User: What surface of the target, UPF0310 protein SMU_442 from bacteria, does this nanobody cover?

Target: MVKFWVGVVSENHVKRGVDGGFCQVCHGKGGPLRRMKKGDYLLYYSPKIALDSNQKLQAFTAAGKMKDDRVYQFEMAPDFIPFRRDVEYYRSVQPCPIETARQHPDWKTYASQLRYGHFEVSRDFFMYIFNAMKLE

Starting nanobody: EVQLVESGGGLVQTGDSLRLSCAASGSDISDYDIAWFRQAPGKQRELVARVKDDGSLTYADFAKVRFTISRDTAKQTVYLQMSSLRPEDTAVYYCAVLYMNFVYWGQGTQVTVSS

A model of the two together, with the target as the first chain:
């Protein structure tokens, strides 16, 4: 059964992941990545443009599908080797602002889960956001 | 932008103690991992100690007994308390924020331990 996930990641991290064809969530931990399976969908919510910015973005910024089941590590610094997973990203998308998400009846539930950084959502909620992100 | 400013380095004698400070601005340090690294001349940069966002601590083997990492979220500062310093602890000590696919480095502070 295909599952649908939200990851909470600043826009600059999302952009690097889209360019590299990978995802990282929850500070680069492996556990959250292992919960997803090949063919599951990932939707990024970005509260800020960058980790080190006070500039709010508050938008969904990317969407993709898990390419395979491989969870691997990548060395960023000595002994800092966060986990990654490869993603087939949709390239022709626009950001979906939080205001659009607030119109969905399930938003109140999912808003309370944003602090966890990675959580499952319904197909209905995912498609609602993704349809708002698609370019026509 | 995250900015990290190390301080507290200097020239000390074998057996002395020294406290390094890493002041962070631009983000709340409780949201990510902060670590001390060191690099001696001609050697690769190596982890000294790391405080994770959940508060748990990690130490390199050489640091486990003699060094203590701590953080003060009110002051947005991470400390490295170094005790029983030896000449082999001579290095540039770097503070770093470790977060997913980014590493943010400070400028470093020199620690020199004489005989």
């Amino acid at each position: 059964m295909v599952k649908f996930w939200v990851g909470v990641v600043s826009e600059n991290h999302v952009k690097r992941g889209v360019d590299g064809g990978f995802c990282q969530v929850c500070h680069g931990k492996g556990g959250p990545l292992r919960r997803m399976k090949k063919g599951d969908y990932l939707l990024y919510y970005s509260p800020k443009i960058a980790l080190d910015s006070n500039q709010k973005l508050q938008a969904f910024t990317a969407a993709g599908k898990m390419k395979d089941d491989r969870v691997y590590q990548f060395e960023m610094a000595p002994d800092f080797i966060p986990f990654r997973r490869d993603v087939e990203y949709y390239r022709s998308v626009q950001p979906c602002p939080i205001e659009t998400a607030r119109q969905h009846p399930d938003w109140k539930t999912y808003a309370s889960q944003l602090r966890y950084g990675h959580f499952e959502v319904s197909r209905d909620f995912f498609m609602y956001i993704f349809n708002a992100m698609k370019l026509e | 932008e995250v900015q990290l400013v190390e301080s507290g380095g200097g020239l000390v004698q074998t057996g002395d103690s020294l406290r390094l400070s890493c002041a962070a601005s631009g983000s709340d340090i409780s949201d990510y991992d902060i670590a001390w690294f060191r690099q001696a001349p001609g050697k690769q940069r190596e982890l000294v100690a790391r405080v994770k966002d959940d508060g748990s601590l990690t130490y390199a083997d050489f640091a486990k007994v003699r060094f203590t990492i701590s953080r003060d979220t009110a002051k947005q500062t991470v400390y490295l308390q170094m005790s029983s310093l030896r000449p082999e602890d001579t290095a540039v000590y770097y503070c770093a924020v470790l977060y997913m696919n980014f590493v943010y480095w400070g400028q470093g502070t020199q620690v020199t331990v004489s005989s």

Expert: It covers the target's helical His13 and Arg16, strand residue Val9, and loops around Gln24, Asp52 and Phe80. The nanobody's CDR3 supplies most contacts. All structures and binding effects here are computed predictions, not measurements.

User: Does Met100→Pro make the nanobody stickier?

Expert: No, it is predicted to be about equally sticky. In CDR3, methionine lies against target Val9, His13, Gln24, Val25 and His27. Proline gives up Val9, His13 and Val25 but gains Gly28, Pro82 and a backbone hydrogen bond to Gln24, apparently an even trade. The starting design stays.

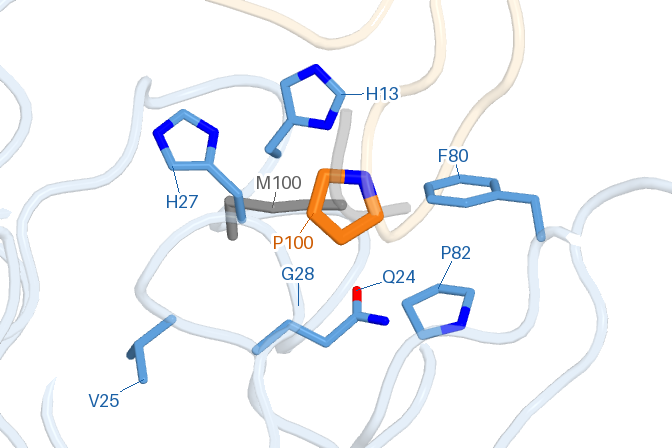
Met100→Pro, with the old side chain gray, the new one orange, and target residues including Gln24 and His27 blue. Dashes in these pictures mark polar contacts in a single prediction; the discussion ignores those that don't recur across predictions.

User: Could Tyr99→Asp + Met100→Pro + Asn101→Trp boost binding?

Expert: Yes, predicted binding rises greatly, making this the best design so far. Tryptophan trades asparagine's hydrogen bonds for broader packing, adding target Val9 and Gln24 to His13, Arg16 and Phe22. Proline bonds to target Gln24 through the backbone, while aspartate only grazes His13 and Leu51, where tyrosine rested. Burying the large indole ring plausibly helps, but no mutation can take sole credit.

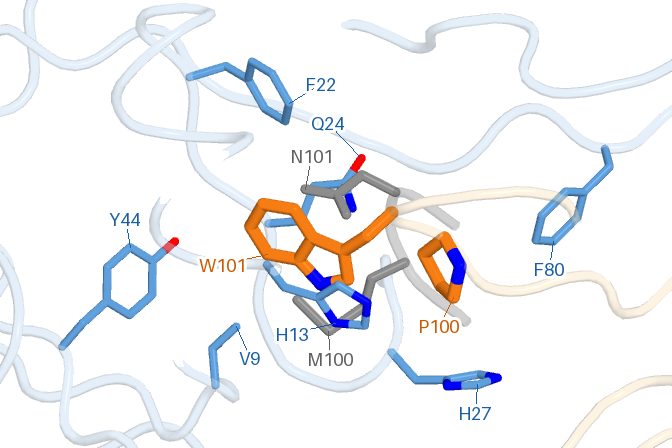
Asn101→Trp and Met100→Pro near target Val9, His13, Phe22 and Gln24.

User: Is Tyr32→Glu + Asp99→Ser + Pro100→Thr predicted to be the better binder?

Expert: No, predicted worse, so it is dropped. Glutamate in CDR1 keeps tyrosine's contact with target Leu51, serine remains loosely engaged, and threonine retains proline's contacts while adding a hydrogen bond to target Gln24. These contacts do not explain the decline.

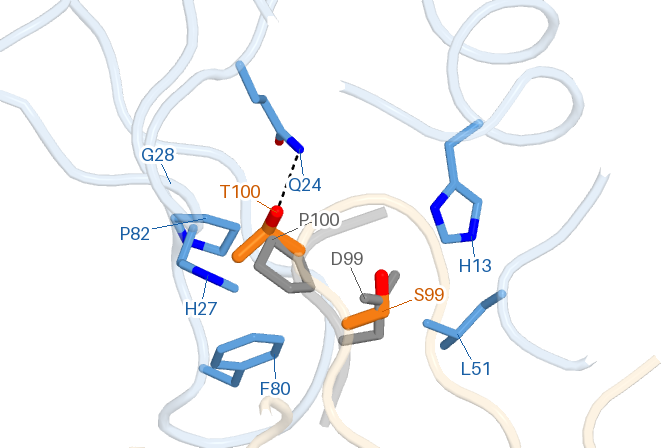
Pro100→Thr and Asp99→Ser near target His13, Gln24 and His27.

User: Explain what Leu98→Ile does to binding.

Expert: It severely impairs predicted binding. Both side chains meet target Phe80, but the binder's Val103 loses its contact with that ring. Isoleucine branches closer to the backbone, which may disturb how these CDR3 residues fit around it.

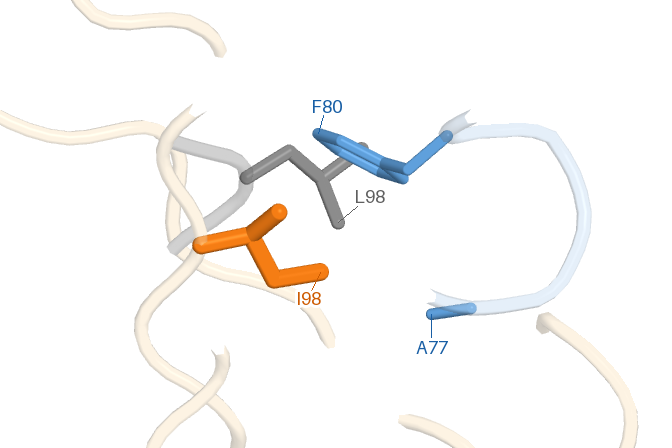
Leu98→Ile beside target Ala77 and Phe80.

User: Is Val103→Trp an improvement or a regression over the best design so far?

Expert: A large predicted regression. Valine nestles against target Met76 and Phe80, where tryptophan may be too bulky. The variant cannot be placed reliably, so its contacts are unknown.

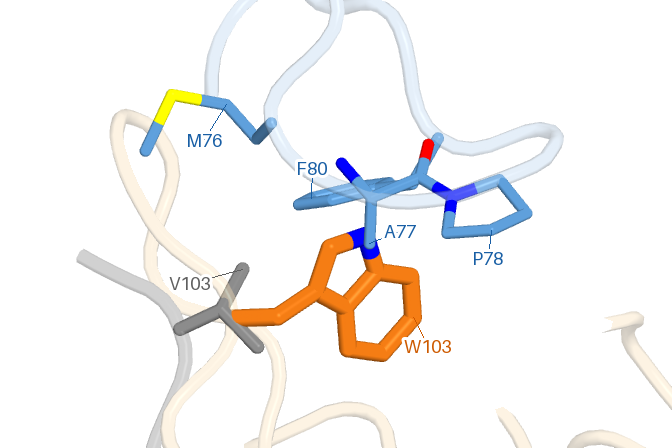
Val103→Trp laid onto the earlier design's pose, near target Met76 and Phe80.

User: What does Arg50→Tyr + Pro100→Glu + Val103→Glu do to the strength of the complex?

Expert: It is expected to weaken it sharply, and no dependable arrangement emerges. The arginine in CDR2 hydrogen-bonds to the backbone of target Asp79, while proline and valine both touch Phe80. Losing that bond and bringing charges to a nonpolar patch could each hurt.

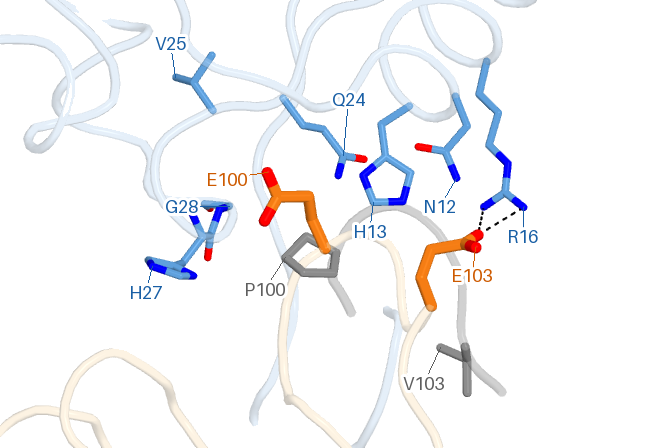
Pro100→Glu and Val103→Glu with target His13, Arg16, Gln24 and His27.

User: Does Asp53→Glu + Leu98→Ala + Asp99→Val make it stickier?

Expert: No, it is predicted to be far less sticky, with its placement uncertain. Of the replaced residues, only leucine has a firm contact, with target Phe80. Alanine may leave a gap there, though its effect is not isolated.

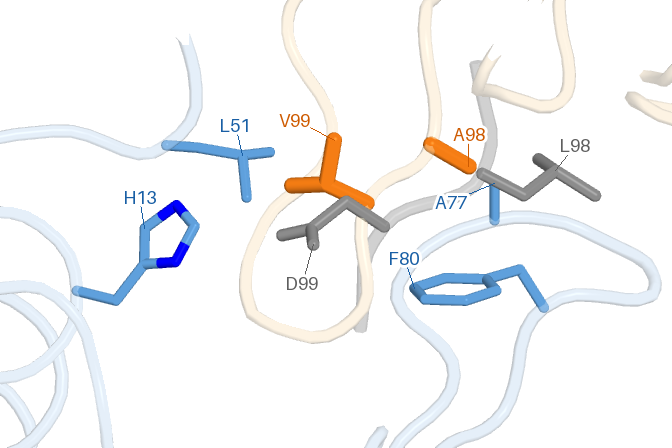
Asp99→Val and Leu98→Ala with target His13 and Phe80.

User: Could Tyr32→His boost binding?

Expert: No, predicted binding stays level, and tyrosine is kept. Histidine leans on target Leu51 as tyrosine does, suggesting that a smaller ring suffices. The binder's Val2 also regains contact with target Asp52, without evident benefit.

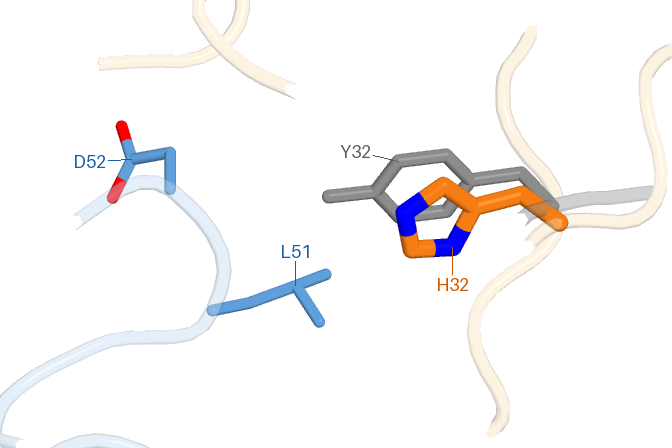
Tyr32→His beside target Leu51 and Asp52.

User: Is Gly26→Tyr + Asp99→Leu + Pro100→Gln predicted to bind better?

Expert: No, predicted far worse, with no trustworthy binding geometry. Glycine and aspartate only brush the target, whereas proline sits against its His27, Gly28, Phe80 and Pro82. Larger side chains might crowd the interface or reshape CDR3, but the cause is unresolved.

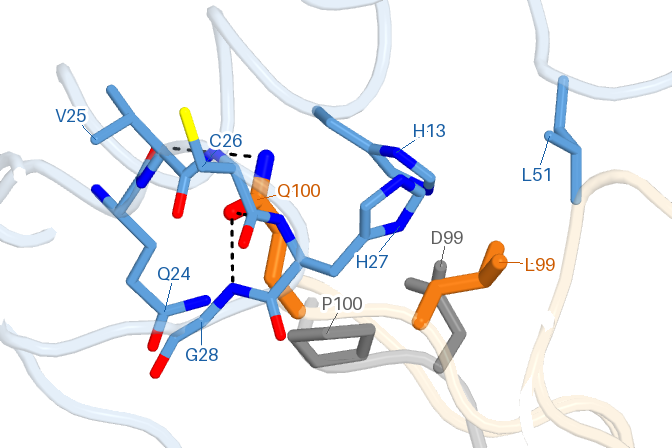
Pro100→Gln and Asp99→Leu with target His13, Gln24 and His27.

User: Explain what Ser27→Asp + Tyr32→Thr + Leu98→Trp does.

Expert: It greatly impairs modelled binding. The original residues contact target Asp52, Leu51 and Phe80, respectively, and their replacements cannot be positioned with confidence. Aspartate might repel target Asp52, and tryptophan might overfill the space beside Phe80.

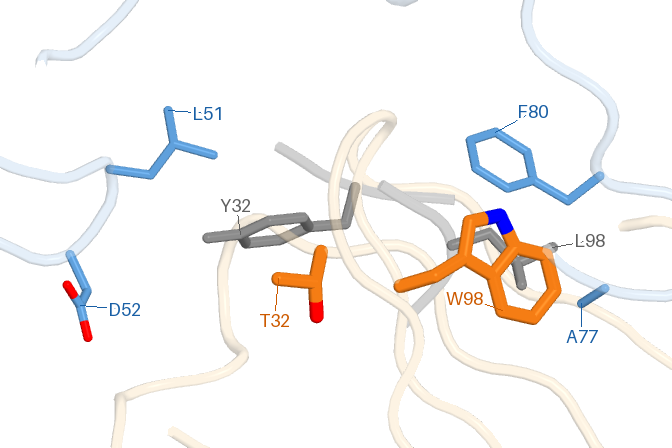
Leu98→Trp and Tyr32→Thr with target Leu51 and Phe80.

User: Is Asp53→Glu + Leu57→Thr + Thr58→Ser an improvement or a regression?

Expert: Neither; it is predicted to perform on par and is not kept. These CDR2 positions make no lasting target contact before or after, which probably explains their tolerance.

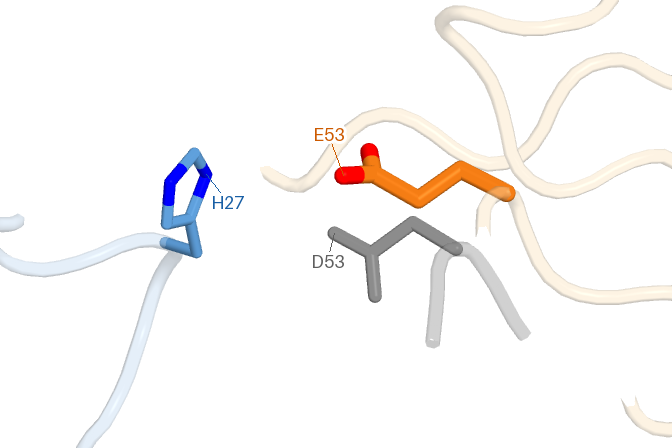
Asp53→Glu with target His27.

User: What does Asp31→Tyr do to the strength of the complex?

Expert: It strengthens the predicted complex, giving a new best design so far. Aspartate has no stable partner, whereas tyrosine lies against target Leu51 and Asp52. Nearby in CDR1, Ser27 gains a hydrogen bond and Asp28 a backbone hydrogen bond, both to target Asp52. Added ring packing and less negative charge near that acidic residue may settle the loop.

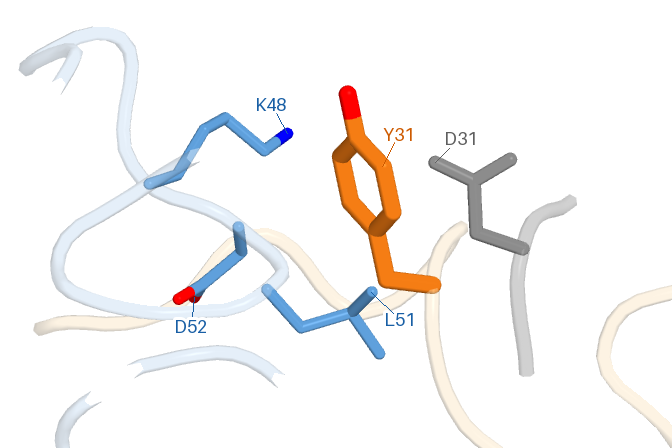
Asp31→Tyr near target Lys48, Leu51 and Asp52.

User: Does Arg50→Lys + Leu98→Val + Trp101→Tyr make that design stickier?

Expert: No, it is predicted to be much less sticky. Valine still touches target Phe80, but binder positions 50, 100 and 103 all lose their packing against it. Tyrosine keeps most of tryptophan's partners, losing target Gly17 while hydrogen-bonding to Gln24's backbone. A looser grip on target Phe80 is a plausible cause, though the mutations cannot be separated.

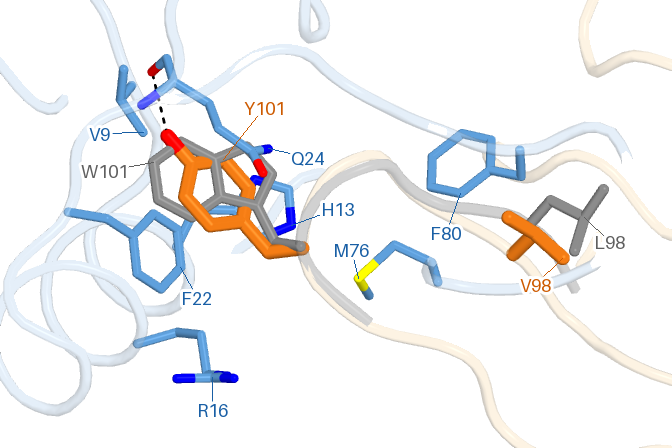
Trp101→Tyr and Leu98→Val near target His13, Gln24 and Phe80.

User: Could Gly26→Lys + Tyr31→Thr + Tyr32→Arg boost binding?

Expert: No, binding is expected to stay level, so the best design so far stands. Threonine loses tyrosine's packing on target Leu51 and Asp52, while arginine replaces a hydrogen bond and packing at Asp52 with a salt bridge, perhaps compensating. Lysine, like glycine, hardly reaches that residue.

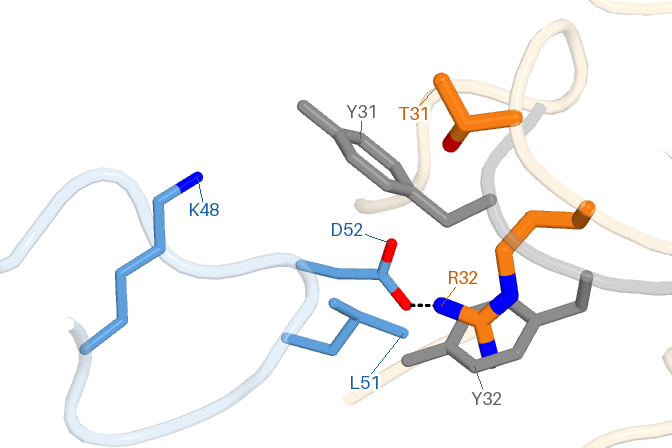
Tyr32→Arg and Tyr31→Thr near target Leu51 and Asp52.

User: Is Tyr32→Arg + Pro100→Tyr + Trp101→Leu predicted to be the better binder?

Expert: No, predicted far worse, and its docking is too uncertain to assign contacts. Arginine is tolerated in the previous variant, so suspicion falls on CDR3. Tyrosine may not fit proline's place by target His27, and leucine may cover less of the target helix than tryptophan.

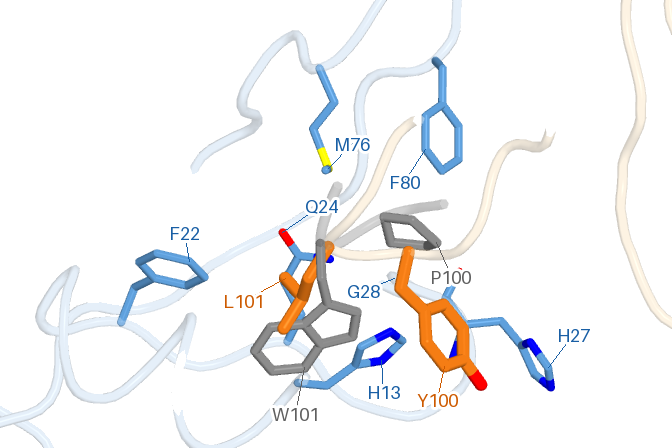
Trp101→Leu and Pro100→Tyr with target His13, Phe22 and His27.

User: Which design is best overall, and what does this target want?

Expert: The best carries Asp31→Tyr + Tyr99→Asp + Met100→Pro + Asn101→Trp and is predicted to bind far better than the start, with a confidently modelled interface.

Final nanobody: EVQLVESGGGLVQTGDSLRLSCAASGSDISYYDIAWFRQAPGKQRELVARVKDDGSLTYADFAKVRFTISRDTAKQTVYLQMSSLRPEDTAVYYCAVLDPWFVYWGQGTQVTVSS

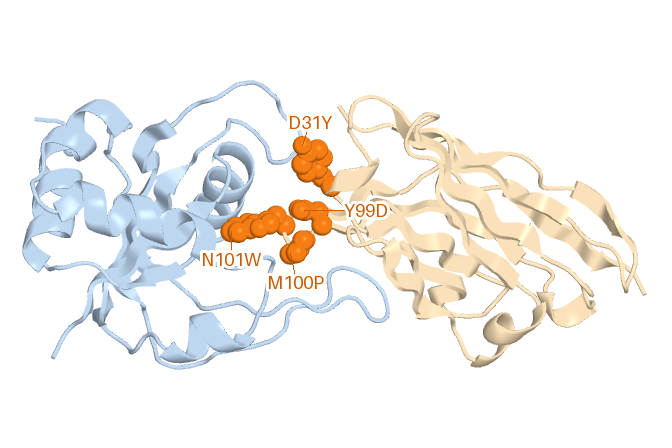
The final complex, with the target pale blue, the binder pale orange and the mutated side chains as orange spheres.

The predictions favor a closely fitted CDR3. Binder Trp101 spreads a broad ring over target Val9, His13, Arg16 and Phe22, while compact Pro100 makes a backbone hydrogen bond to target Gln24 and Asp99 hydrogen-bonds to target His13. These three are supported as a set. Binder Leu98 and Val103 supply aliphatic side chains around target Phe80. In CDR1, the predictions favor Tyr31 against target Leu51 and Asp52, with a hydrogen-bond donor or positive charge at binder position 32.

They disfavor reshaping the contacts around target Phe80, even with isoleucine at binder position 98, and putting tryptophan at 103. Combinations placing glutamate, glutamine or tyrosine at 100, or shrinking Trp101, also fare poorly.